Nanobody edits at a helix and strand of a TonB family protein

The binder covered a patch of the target, a TonB family protein from Ponticaulis sp., formed by a short helix, the loop leading into it and the strand near the end of the chain. The surface mixed hydrophobic side chains with charged ones and offered exposed backbone along the strand.

Target sequence, possibly one domain of the protein: MRFERATGVPVRAPIVEYPHRALTRGIEGDCEVSFSIDAAGRPFGVSASCTDEIFARSSARAVEQTLFAAPVRNGVPVGQGNLVYPIQYRLED

Starting nanobody: EVQLVESGGGLVQPGGSLRLSCAASGRTSNVLLYGWFRQAPGKGRELVASIEADYPVTYYPDSVEGRFTISRDNAKRMVYLQMNSLRAEDTAVYYCAAFVPLGATHVKVYWGQGTQVTVSS

All structures and effects on binding described here came from modelling and have not been tested by experiment. Residues are numbered sequentially along each chain, without an antibody numbering scheme.

At the start, the nanobody's CDR3 ran alongside the target strand, while CDR1, CDR2 and part of the framework faced the helix. Every edit was made in the nanobody, on the parent sequence, meaning the best design up to that point.

1. Leu32Pro/Leu33Gly/Ser50Ile/Leu102Asp changed all three CDRs. Leu33 had rested against target His20 and Leu23, while Leu32, Ser50 and Leu102 had only grazed target Leu23, Thr24 and Glu92, respectively. The mutant was a poorer predicted binder and was dropped. It could not be placed reliably on the target. Glycine removed a side chain that covered the helix and proline may have distorted CDR1, but the four effects could not be separated.

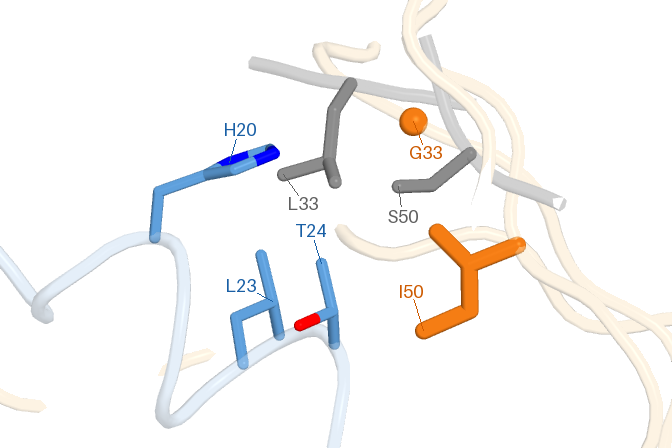
Ser50Ile and Leu33Gly beside target His20, Leu23 and Thr24, with old side chains in gray, new ones in orange and target residues in blue. These views use one predicted model apiece and draw its polar contacts as dashes; some don't hold up in repeat predictions, and the text doesn't count them.

2. Leu102Asp was tried alone, at a CDR3 position that had lightly touched target Glu92. The edit was predicted to be deleterious, and the leucine stayed. No dependable binding mode emerged. A carboxylate so near Glu92 would probably be repelled, although the leucine may also have helped shape its own loop.

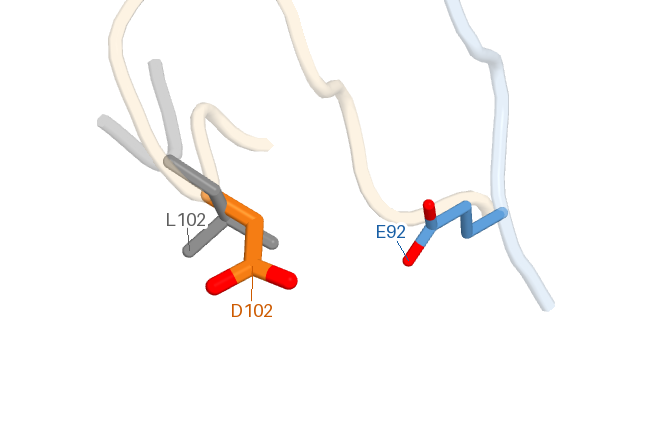
Leu102Asp next to target Glu92.

3. Glu52Asn/Phe99Tyr altered two residues facing the helix. Glu52 in CDR2 had lain against target His20 and hydrogen-bonded to it, and Phe99 in CDR3 had contacted target Leu23. Predicted affinity decreased, so the pair was discarded. The position of the nanobody became uncertain. The shorter, neutral asparagine may have failed to hold the histidine, but this mutant could not show which edit mattered.

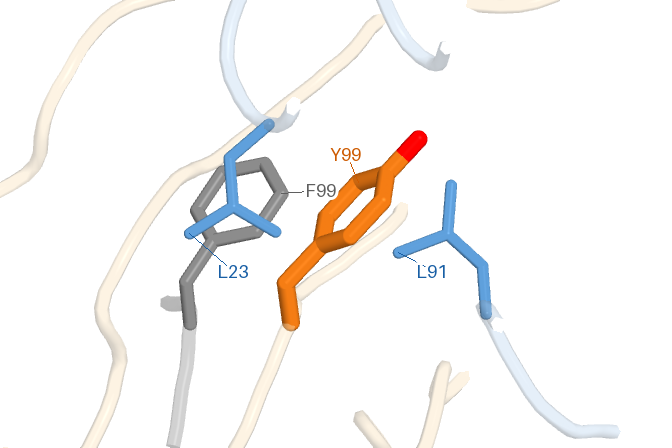
Phe99Tyr with target Leu23 and Leu91.

4. Leu33Phe/Phe99Lys replaced two hydrophobic residues that had both leaned on target Leu23, with Leu33 also reaching target His20. The modelled interaction got weaker, and the parent sequence stood. There was no reliable complex to inspect. Lysine plausibly brought a charge onto a nonpolar patch, and phenylalanine may have crowded the helix.

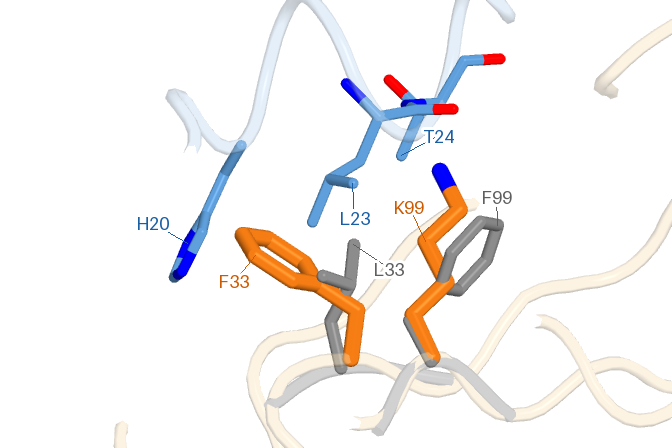
Leu33Phe and Phe99Lys overlaid on the parent pose, near target His20, Leu23 and Thr24.

5. His106Arg changed a CDR3 residue that had lain against Arg90 and Glu92 of the target strand. This was a much better predicted binder, and it became the parent sequence. Arg106 formed a salt bridge with Glu92 and no longer packed against Arg90. Neighboring side chains on a strand point to opposite faces, so Arg90 and Glu92 share one face, and the long, positively charged arginine could reach the acidic member of the pair. With no other edit present, the gain belonged to this substitution.

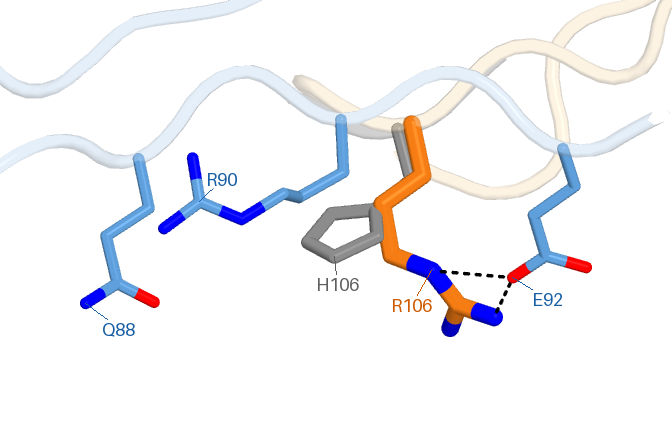
His106Arg alongside target Gln88, Arg90 and Glu92.

6. Phe99Tyr/Arg106Tyr edited the contact with target Leu23 and the salt bridge to target Glu92. Predicted affinity decreased sharply, and neither edit was kept. The model no longer settled on a convincing arrangement. Tyrosine cannot supply a positive charge at position 106, which made the lost salt bridge the likelier cause.

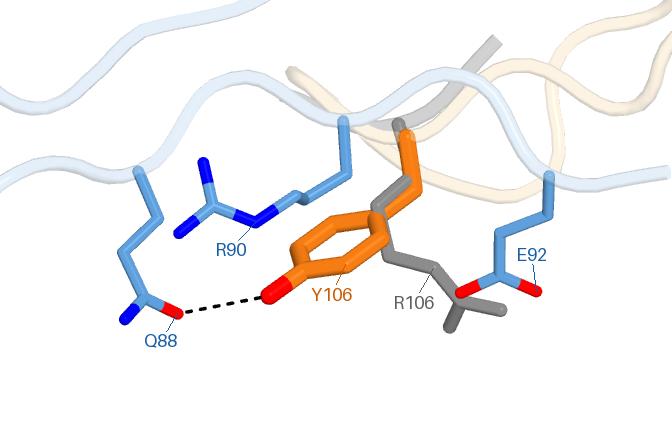
Arg106Tyr alongside target Gln88, Arg90 and Glu92.

7. Ser50Asp/Glu52Asp/Phe99Leu/Leu102Phe spanned CDR2 and CDR3. Ser50 had brushed target Thr24, Glu52 had hydrogen-bonded to target His20, and Phe99 and Leu102 had sat against target Leu23 and Glu92, respectively. The combination was predicted to be strongly deleterious and was set aside. Its placement was unreliable. Aspartate keeps the charge of glutamate but is one methylene shorter, so it may have fallen short of His20, though any of the other edits could have contributed.

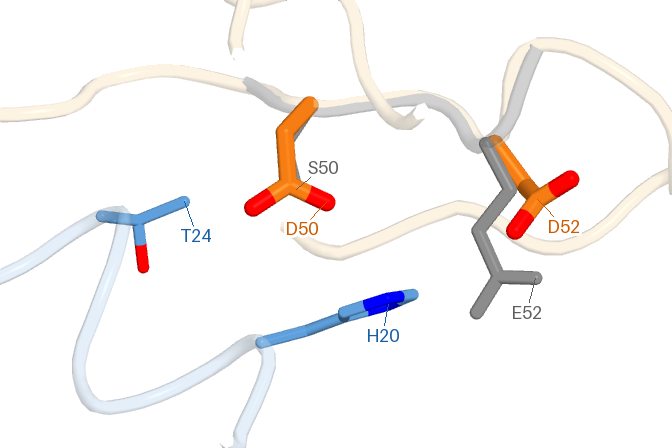
Glu52Asp and Ser50Asp overlaid on the parent pose, near target His20 and Thr24.

8. Leu33Phe/Arg106His enlarged a residue resting on target His20 and put histidine back where arginine had paired with target Glu92. The result was a far poorer predicted binder, without a trustworthy pose, and the parent sequence was retained. Undoing the gain from mutant 5 probably explained much of this. The starting design had bound in the model with His106, however, so the bulkier Phe33 may have added a penalty.

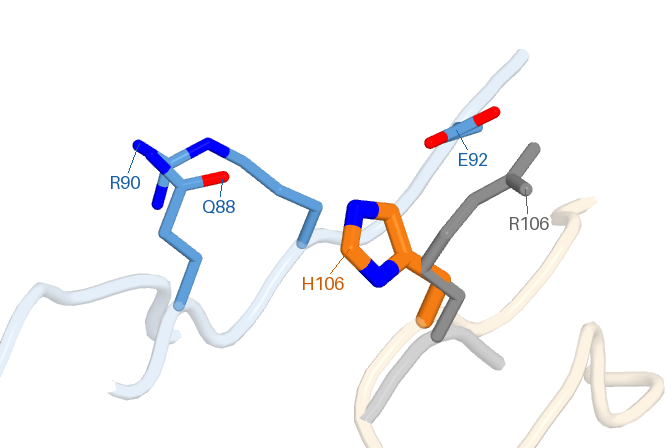
Arg106His alongside target Gln88, Arg90 and Glu92.

9. Leu32Ile/Phe99Tyr/Pro101Leu/Ala104Asp combined one CDR1 edit with three in CDR3. Phe99 had contacted target Leu23, which Leu32 only skimmed. Pro101 had no persistent contact, and Ala104 had grazed target Val16, Glu17 and Tyr18. The modelled interaction got much stronger, and all four edits were carried forward. Tyr99 now touched target Thr24 and Leu91 as well as Leu23, spanning helix and strand. Ile32 and Asp104 stayed peripheral, and Leu101 made no lasting contact. Elsewhere, nanobody Tyr59 gained packing against target Arg21 and Val109 against target Asp93, while Lys108 lost its hydrogen bond to the Asp93 backbone. The wider reach of Tyr99 was an attractive explanation, but the same edit had appeared in mutants 3 and 6. It may have needed Glu52 and Arg106 intact, or the other edits may have helped by reshaping the loops.

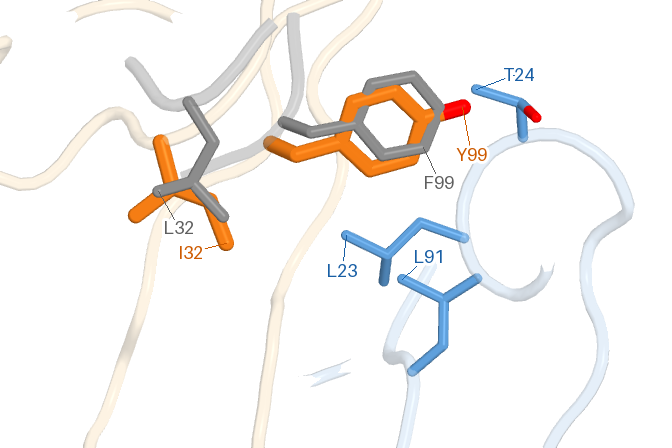
Phe99Tyr and Leu32Ile, with target Leu23, Thr24 and Leu91.

10. Tyr59Leu replaced a CDR2 residue that had both packed against and hydrogen-bonded to target Arg21. The edit was predicted to be neutral and was not adopted. Leucine kept the packing without the hydrogen bond, while nanobody Leu33 regained contact with target Leu23 and Tyr99 lost contact with target Thr24. The bond to Arg21 apparently added little, as is common where water competes for polar groups.

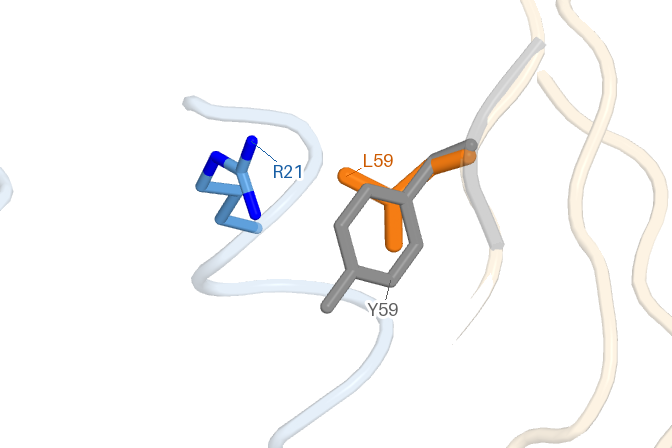
Tyr59Leu beside target Arg21.

11. Tyr99Asp/Leu102Met/Thr105Ile/Val107Ala fell entirely within CDR3. Tyr99 had covered target Leu23, Thr24 and Leu91, and Leu102 had contacted target Glu92. Thr105 had packed against target Val16 and Tyr89 and hydrogen-bonded to the backbone of Gln88 and Arg90. Val107 had nestled among target Tyr18, Leu23 and Leu91, pairing its backbone with Arg90 and Glu92. Predicted affinity decreased steeply, and the mutant was abandoned. No credible complex remained. Aspartate and alanine probably stripped hydrophobic cover from the target leucines, and isoleucine lacked the threonine hydroxyl, but the individual costs were unresolved.

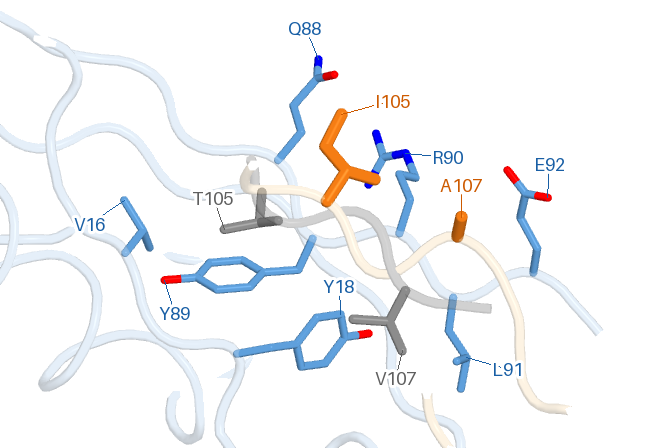
Val107Ala and Thr105Ile overlaid on the parent pose, with target Val16, Tyr18 and Gln88 through Glu92.

12. Tyr55Leu/Val109Arg paired a CDR2 residue that had no regular target contact with one at the end of CDR3. Val109 had packed against target Leu91 and Asp93 and shared a backbone hydrogen bond with Glu92. The pair was predicted to be beneficial and gave the new parent sequence. Arg109 preserved the Leu91 contact and the backbone bond and added a salt bridge to Asp93, while nanobody Leu33 picked up target Leu23. Arginine seemed well suited here, with an aliphatic stem for the leucine and a charged tip for the aspartate. Leu55 remained clear of the target, so Arg109 was the likelier source of the gain, though it was not tested alone.

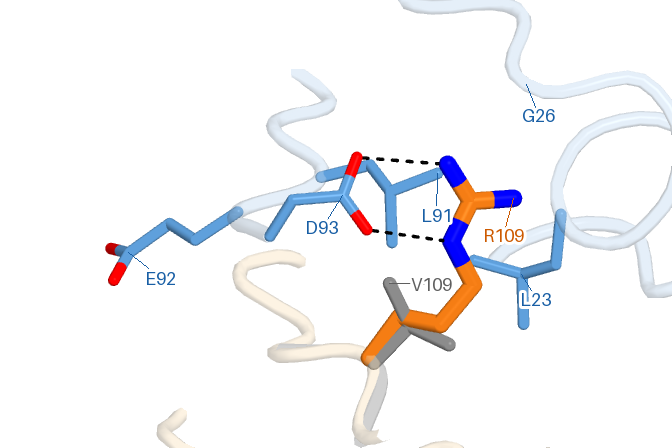
Val109Arg among target Leu23, Gly26, Leu91, Glu92 and Asp93.

13. Arg106Lys/Val107Leu exchanged two CDR3 residues for chemically similar ones. Arg106 had formed the salt bridge to target Glu92, and Val107 had fitted against target Tyr18, Leu23 and Leu91. This was a much poorer predicted binder and was not taken further. Lys106 lay against target Arg90 without bridging to Glu92, and Leu107 kept its backbone bonds but lost Leu91. A new hydrogen bond from nanobody Tyr99 to the backbone of target Leu23 did not compensate. Charge and hydrophobicity alone were apparently insufficient: the forked guanidinium of arginine, the compact beta-branched shape of valine, or both seemed to matter.

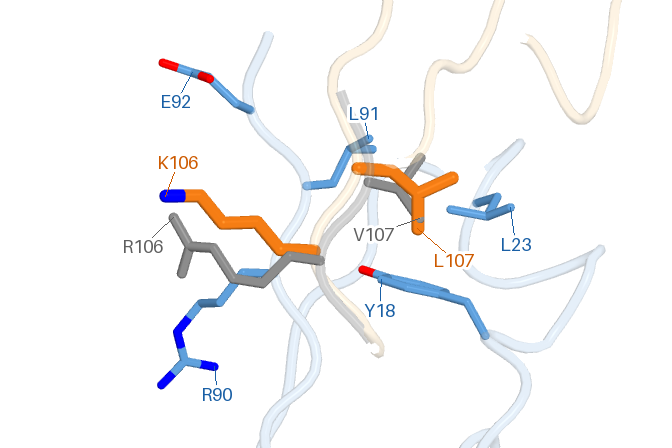
Val107Leu and Arg106Lys with target Tyr18, Leu23, Arg90, Leu91 and Glu92.

14. Asp104Thr changed a CDR3 residue that had only brushed target Pro14 and Val16. Predicted affinity was essentially unchanged, and Asp104 remained. Threonine packed against Val16, but the extra contact brought no clear benefit, suggesting that this position sat on a tolerant rim.

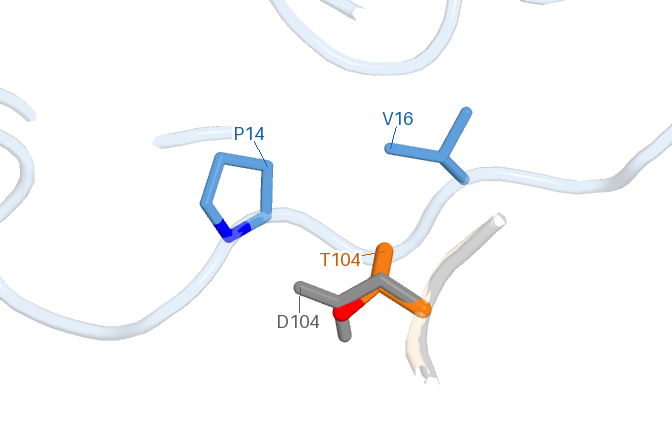
Asp104Thr near target Pro14 and Val16.

15. Ile32Tyr/Tyr99Phe/Leu102Phe/Arg109Asp involved two marginal contacts, Ile32 with target His20 and Leu23, and Leu102 with target Glu92. Tyr99 had spanned target Leu23, Thr24 and Leu91, and Arg109 had contacted target Leu91, Glu92 and Asp93. The modelled interaction got far weaker, leaving the parent sequence in place. The nanobody had no well-defined position. Turning a salt bridge into two opposed carboxylates at Asp93 was the most obvious liability, although the three aromatic substitutions may have shared the blame.

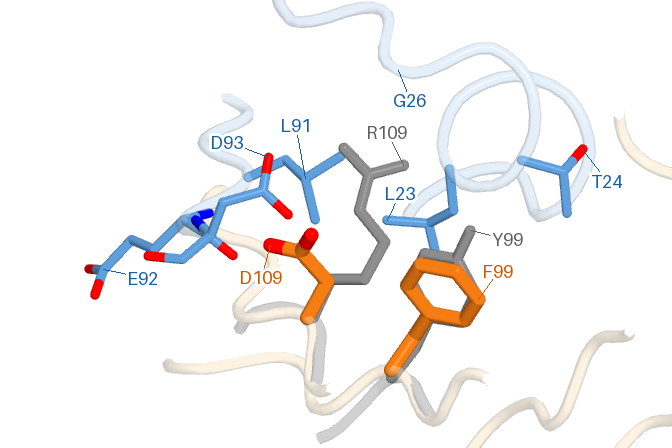
Arg109Asp and Tyr99Phe overlaid on the parent pose, with target Leu23, Thr24 and Leu91 through Asp93.

16. Glu52Tyr/Tyr99Ala/Asp104Val/Thr105Met reached across the interface. Glu52 had bonded to target His20, Tyr99 had joined helix and strand, Asp104 had skimmed target Pro14 and Val16, and Thr105 had contacted target Val16 and Gln88 through Arg90. The set was predicted to be severely deleterious and was rejected. Again no pose could be trusted. Losing a carboxylate, an aromatic ring and a small hydroxyl side chain probably disturbed several anchors at once.

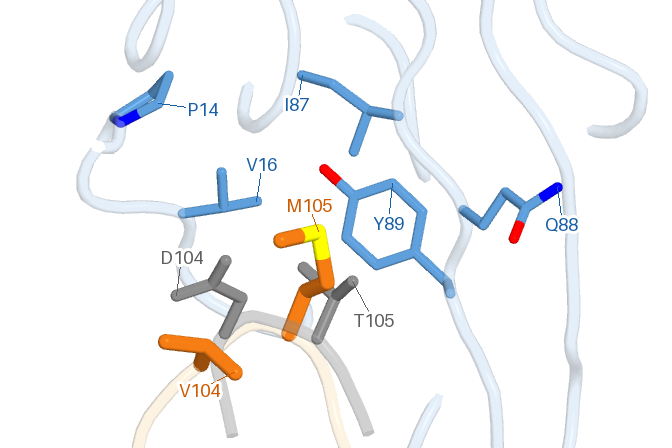
Thr105Met and Asp104Val with target Pro14, Val16, Ile87, Gln88 and Tyr89.

The best design overall was mutant 12, which differed from the start by Leu32Ile/Tyr55Leu/Phe99Tyr/Pro101Leu/Ala104Asp/His106Arg/Val109Arg. It was a far better predicted binder than the starting nanobody, with a confidently modelled interface.

Final sequence: EVQLVESGGGLVQPGGSLRLSCAASGRTSNVILYGWFRQAPGKGRELVASIEADLPVTYYPDSVEGRFTISRDNAKRMVYLQMNSLRAEDTAVYYCAAYVLLGDTRVKRYWGQGTQVTVSS

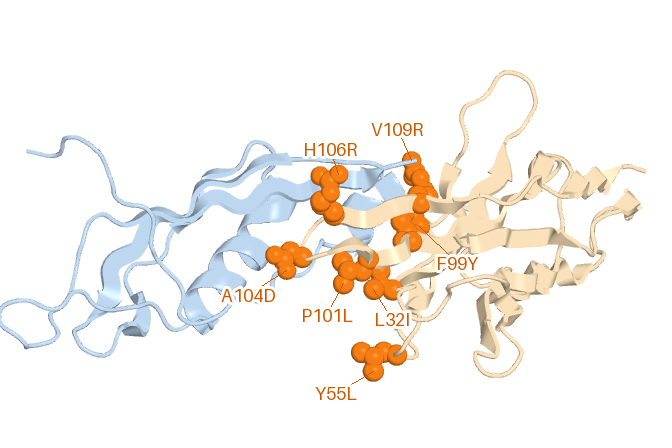
The whole final complex, with the target in pale blue, the nanobody in pale orange and side chains that differ from the start as orange spheres.

The predictions favored a CDR3 whose backbone paired with target Arg90 and Glu92, and whose arginines at 106 and 109 met target Glu92 and Asp93. The evidence was clearest for Arg106. In the final model, nanobody Lys108 and Trp111 also hydrogen-bonded to Asp93. Compact Val107 and aromatic Tyr99 covered the hydrophobic patch around target Leu23 and Leu91, and Thr105 held the strand at target Gln88 to Arg90. On the helix, nanobody Leu33 and Glu52 engaged target His20, while framework Phe37 and Leu47 rested on target Thr24. Nanobody positions 59 and 104 tolerated the single edits tried.

The models disfavored aspartate at nanobody position 102, near the acidic end of the target strand. Mutants with several edits also argued, less directly, against an acid at 109, a charged or small residue at 99, and any replacement tried for Leu33, Glu52, Thr105, Arg106 or Val107, even a conservative one.